Interviewer: The target is a four-helix bundle protein from Bacteroidota; the chain shown may be one domain of it.
Target sequence: MTDKKAPNTIVQLTFQFALQMIDFAVQLKESHHFIIANQLVRSGTAIGASVREAQHSESRKDFIHKMKIAAKEADETCYWLELCNTSSFYPNCDLLIQRCQQICRILSKIIFTSRQRLSR
Starting binder sequence: MEELKRELERYKEQLRRLANQPIAAWDRGASQEEIDRIIEQIIEVNAKALEVQMRIWDAKEAERAAQ
Everything said here about binding, good or bad, comes from a model that predicts structures, not from a laboratory measurement. Step 1 makes the substitution I35T in the starting design. I35 sits on the binder's helix 2 and only grazes the target's Q102. Does I35T compromise recognition of the target?

Designer: No, predicted recognition improves, and by a wide margin, so T35 joins the running best. T35 itself still only grazes Q102. Nearby, though, the binder's Q32 now packs against the target's Q98, and D36 hydrogen-bonds to Q102. Perhaps a small polar side chain suits this polar patch better than a greasy one.

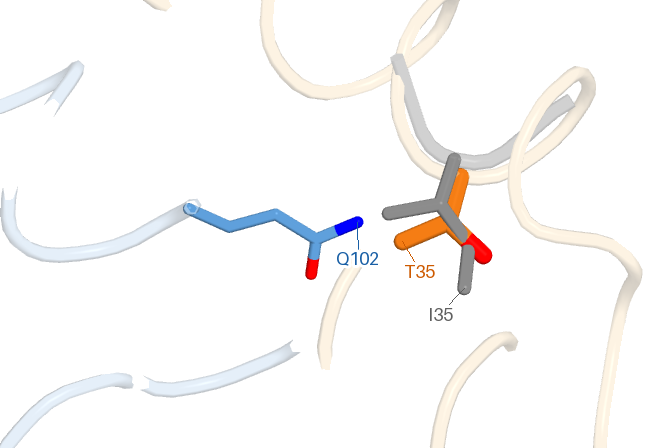
Close-up of I35T with the target's Q102; the old side chain is gray, the new one orange and the target blue. In every panel, a dashed line is a polar contact in that particular model; only those that persist from model to model count as bonds in the text.

Interviewer: Step 2 is E51F, also on helix 2. E51 has no steady contact with the target. I'd welcome your opinion on whether E51F pushes the affinity of the binder up or down.

Designer: Neither direction, according to the prediction, so E51 stays in the running best. F51 does pack on the target's T113, Q116 and L118, and the binder's M54 picks up L118 too. The contacts don't explain why this added greasy surface brings no predicted gain.

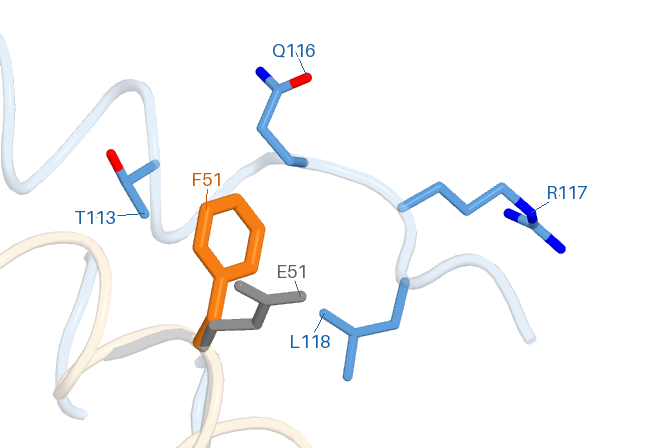
Close-up of E51F with the target's T113, Q116, R117 and L118.

Interviewer: Step 3 tries I39V on the running best. I39, on helix 2, packs against the target's I106. Choose one label for I39V: beneficial, detrimental, or neutral.

Designer: Detrimental, by the prediction, and I39 is kept. The contacts don't show why. V39 still packs on I106 and adds Q102, while T35 gains a hydrogen bond to Q102 and M54 reaches L118.

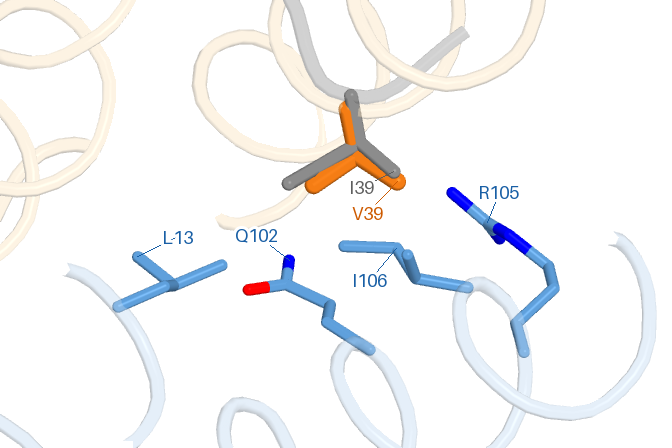
Close-up of I39V with the target's L13, Q102, R105 and I106.

Interviewer: Step 4 is E40D. E40, one position along helix 2, forms a salt bridge with the target's R105. What's the binding verdict on E40D?

Designer: Favorable: stronger binding is predicted, and D40 enters the running best. The salt bridge with R105 is there before and after, as expected when one acid replaces another opposite a positive charge. Why the shorter acid should do better, the contacts don't say.

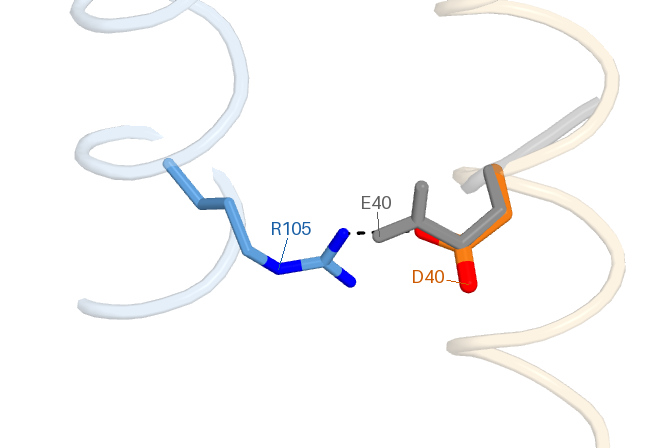
Close-up of E40D with the target's R105.

Interviewer: Step 5 combines T35K and E51F. In the running best, T35 grazes the target's Q102 and E51 packs on L118. Does the pair compromise recognition of the target?

Designer: Yes, predicted recognition is badly compromised, and neither substitution is kept. K35 only skims L95, Q98 and Q102, while F51 packs on T113 and L118. Elsewhere, the binder's W26 loses F17 and I103, and Q32 loses Q98, despite new hydrogen bonds from L15's backbone to T9 and from N20 to Q12. E51F alone looked neutral in step 2, so suspicion falls on the long, charged lysine, though this step doesn't isolate it.

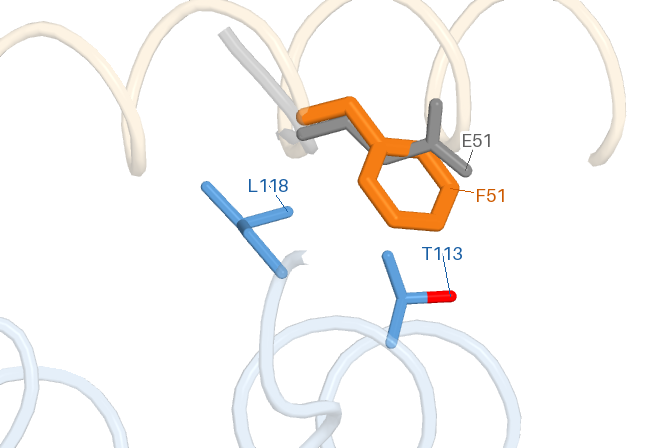
Close-up of E51F as made in step 5, with the target's T113 and L118.

Interviewer: Step 6 pairs T35K with I39V. T35 grazes Q102 on the target, and I39 packs on Q102 and I106. Does that pair push the predicted affinity up or down?

Designer: Down, and steeply; the running best is unchanged. The model can't place either new side chain with confidence, so there are no contacts to interpret. I39V alone was predicted to be worse in step 3, but not by this much. Lysine at 35 may add to the damage.

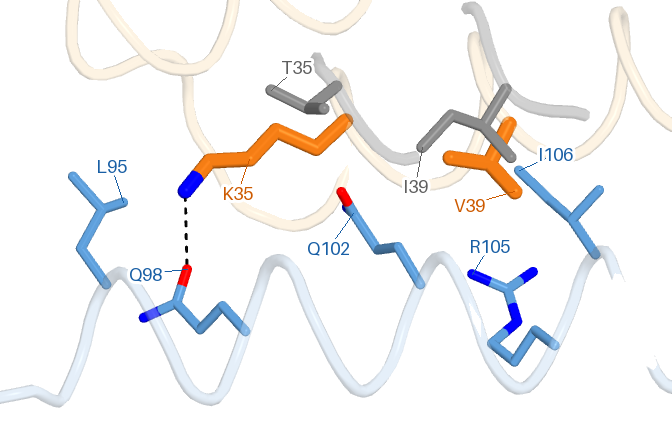
Close-up of T35K and I39V with the target's L95, Q98, Q102, R105 and I106.

Interviewer: Step 7 joins A19G, on helix 1, to T35K. A19 brushes the target's T9 and Q12, and T35 brushes Q102. Which label fits the pair: beneficial, detrimental, or neutral?

Designer: Detrimental, again by a large predicted margin, so A19 and T35 both stay. Neither new residue settles into a reliable position. Glycine tends to loosen helices, which may hurt, but K35 is present as well and the two effects can't be separated.

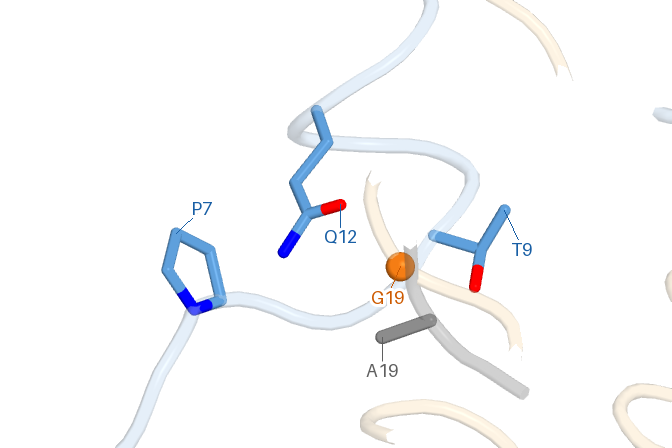
Close-up of A19G with the target's P7, T9 and Q12.

Interviewer: Step 8 makes P22L on helix 1 together with E51F on helix 2. P22 packs on the target's T9 and L13, and E51 on L118. What's the binding verdict on the pair?

Designer: Favorable: stronger binding is predicted, and both L22 and F51 are carried forward. L22 keeps L13 but gives up T9, and F51 packs on T113. A19 gains L13, N20 bonds to Q12 and T35 to Q102. Against that, W26 loses L13 and F17, and W57 loses its hydrogen bond to the backbone of E58. Leucine probably suits greasy L13, but the credit can't be divided between the two.

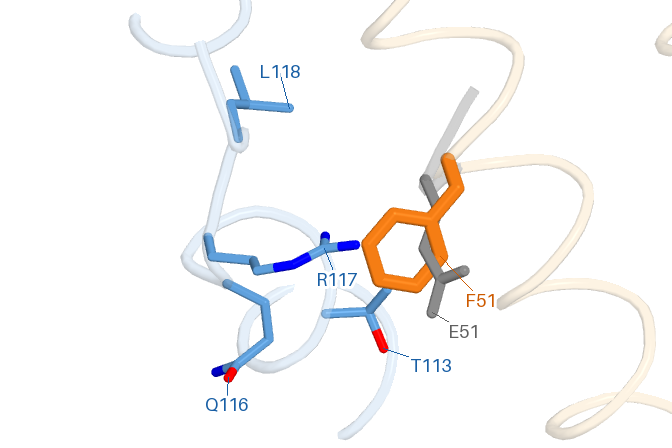
Close-up of E51F as made in step 8, with the target's T113, Q116, R117 and L118.

Interviewer: Step 9 combines D40E with A47Q, both on helix 2. D40 holds the salt bridge with the target's R105, and A47 grazes T113. Does the pair compromise recognition?

Designer: No, predicted recognition is essentially unaffected, and the running best keeps D40 and A47. E40 still pairs with R105, Q47 packs on T113, and I39 loses its contact with R105. Either acid can apparently answer R105's positive charge.

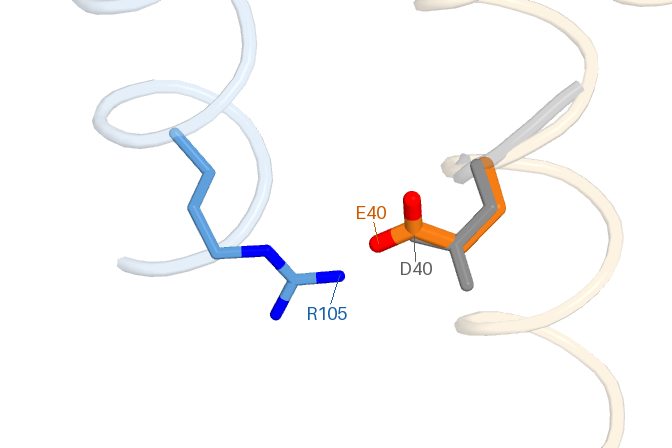
Close-up of D40E with the target's R105.

Interviewer: Step 10 is I23L, on helix 1. I23 packs on the target's Q12, L13 and Q16. Up or down for affinity?

Designer: Neither direction, it seems from the prediction, and I23 stays. L23 packs on the same three residues, as might be expected from two greasy side chains of equal size.

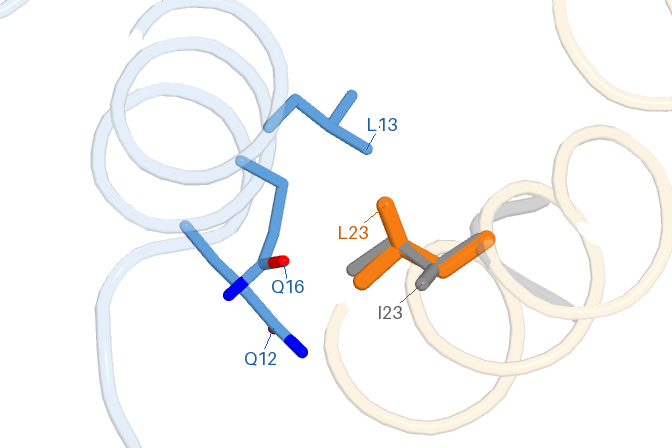
Close-up of I23L with the target's Q12, L13 and Q16.

Interviewer: Step 11 is A47I, on helix 2. A47 grazes the target's T113. Is A47I beneficial, detrimental, or neutral?

Designer: Detrimental, the model predicts, so A47 remains. I47 packs on T113 and the binder's N46 gains I110, while I39 loses R105. The contacts don't account for the drop, since glutamine here, alongside D40E, cost the same I39 contact without a predicted penalty.

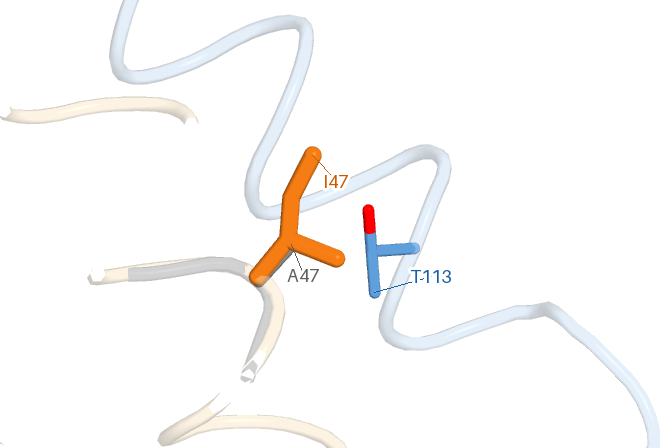
Close-up of A47I with the target's T113.

Interviewer: Step 12 pairs D36E with L50Y on helix 2. D36 hydrogen-bonds to the target's Q102 and forms a salt bridge with R105; L50 packs on F63, I110 and T113. What's the verdict?

Designer: Unfavorable: weaker binding is predicted, and neither is kept. E36 preserves both of its interactions. Y50 holds T113 and adds S114, including a hydrogen bond to its backbone, but drops F63 and I110. Losing those greasy contacts may matter, though the pair was not tested apart.

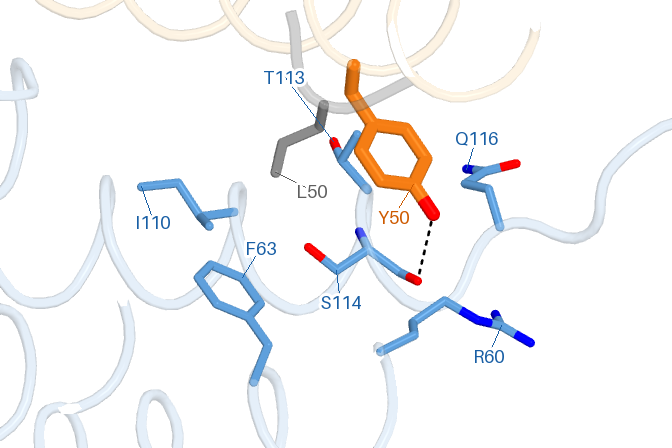
Close-up of L50Y with the target's R60, F63, I110, T113, S114 and Q116.

Interviewer: Step 13 combines K12Q on helix 1 with I39V on helix 2. K12 has no steady target contact; I39 packs on the target's Q102, R105 and I106. Does the pair compromise recognition?

Designer: No, predicted recognition improves, and Q12 and V39 enter the running best. The binder's Q12 still touches nothing steadily, and V39 keeps Q102 and I106 without R105. A19 gains the target's own Q12, and W26 gains L13. I39V alone looked worse in step 3, on an earlier design, and the contacts don't explain the reversal.

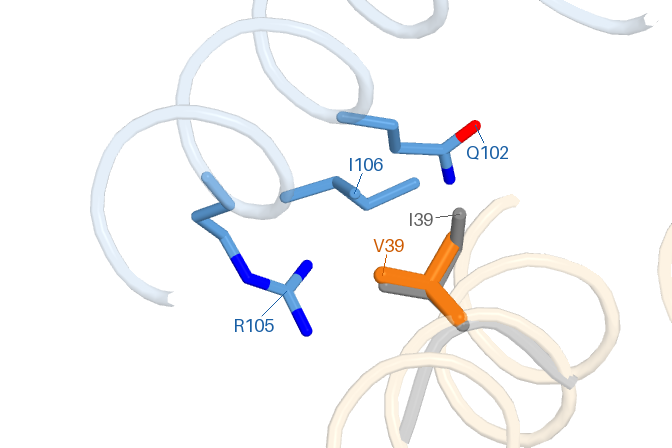
Close-up of I39V as made in step 13, with the target's Q102, R105 and I106.

Interviewer: Step 14 is Q32K, at the start of helix 2, where Q32 packs on the target's Q98. Does it push affinity up or down?

Designer: Neither direction, by the prediction, so Q32 stays. K32 packs on Q98 just as Q32 does; both are long enough and polar enough to lie against it.

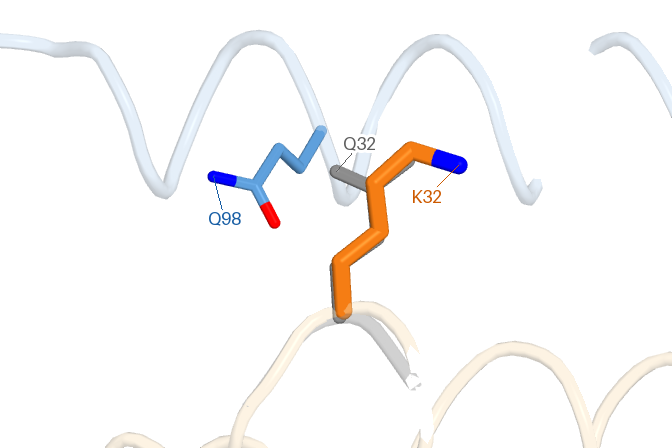
Close-up of Q32K with the target's Q98.

Interviewer: Step 15 is D58Y, towards the end of helix 2. D58 grazes the target's R60 and L118. Choose a label.

Designer: Neutral, as predicted, and D58 stays. Y58 packs on L118 but no longer touches R60. An aromatic contact may simply be making up for a lost acid beside a positive charge.

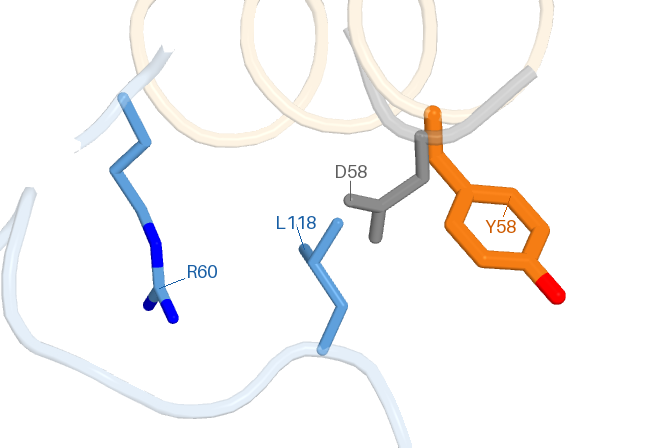
Close-up of D58Y with the target's R60 and L118.

Interviewer: Step 16 joins I43F and L50P on helix 2. I43 packs on the target's R105, I106 and K109; L50 packs on F63, I110 and T113. What's the binding verdict?

Designer: Unfavorable: weaker binding is predicted, and both are dropped. F43 keeps only K109. P50 loses F63 but gains S114. N46 and I42 pick up some contacts, while A19, I42 and M54 each lose one. Proline fits poorly within a helix, a plausible part of the cause, but the pair isn't separated.

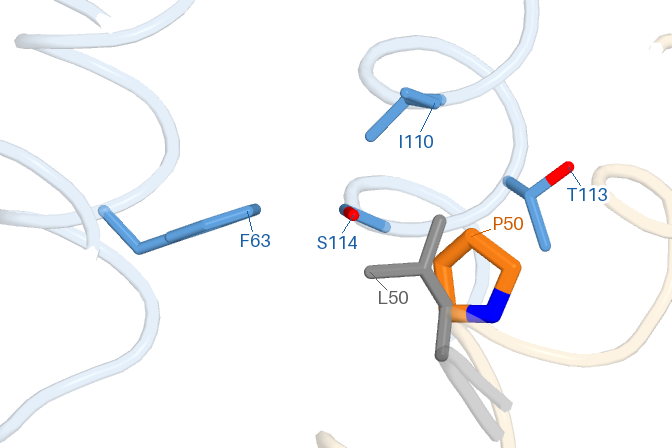
Close-up of L50P with the target's F63, I110, T113 and S114.

Interviewer: Step 17 pairs W26A on helix 1 with F51Q on helix 2. W26 packs on the target's L13, R99 and I103, with a side-chain hydrogen bond to Q102 and a backbone one to R99. F51 packs on T113, Q116 and L118. Is recognition compromised?

Designer: Yes, predicted recognition is compromised, and the running best stands. A26 merely grazes R99, and Q51 keeps only L118. The loss of two large aromatic side chains is a likely reason, with their shares unknown.

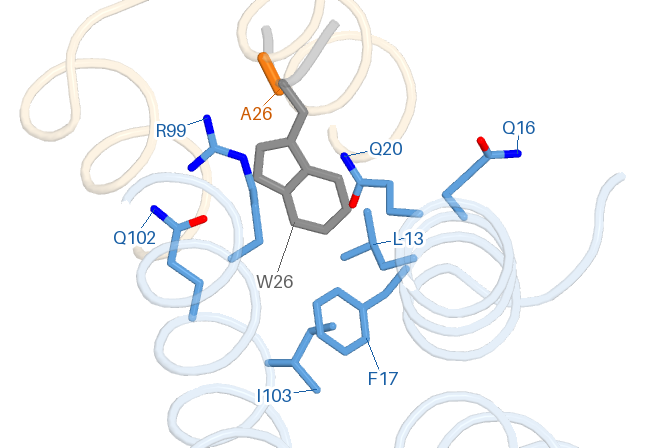
Close-up of W26A with the target's L13, Q16, F17, Q20, R99, Q102 and I103.

Interviewer: Which design is best overall?

Designer: The one reached at step 13, with K12Q, P22L, I35T, I39V, E40D and E51F. It is predicted to bind far better than the start.
Final binder sequence: MEELKRELERYQEQLRRLANQLIAAWDRGASQEETDRIVDQIIEVNAKALFVQMRIWDAKEAERAAQ

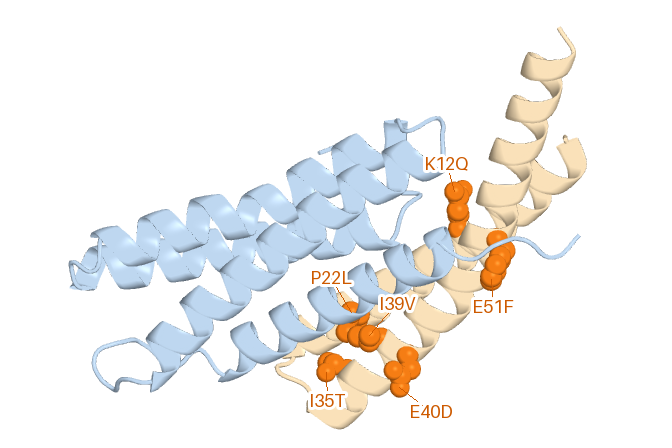
The whole final complex, with the target pale blue, the binder pale orange and the side chains that differ from the start as orange spheres.

Interviewer: So what does this target want from a binder?

Designer: The predictions favor two helices with a greasy core and acids at one edge. On helix 1, position 26 holds a tryptophan against L13, R99 and I103; alanine there fared worse, though alongside F51Q. Position 23 accepts isoleucine or leucine, and leucine at 22 came in with a winning pair.

On helix 2, acids at 36 and 40 face R105, and aspartate at 40 is at least as good as glutamate. Position 35 favors small, polar threonine; lysine appears in three steep losses, never alone. Positions 43 and 50 seem to want isoleucine and leucine against I106, I110 and F63, since the replacements tried, always in pairs, did worse. Position 39 takes valine or isoleucine, depending on the rest of the design. Position 47 is best kept free of isoleucine. Phenylalanine at 51 adds contacts, but alone it brought no predicted gain.

Positions 32 and 58 look tolerant. M54 and W57 cover R60 and its neighbors, but were never varied, so their importance is untested.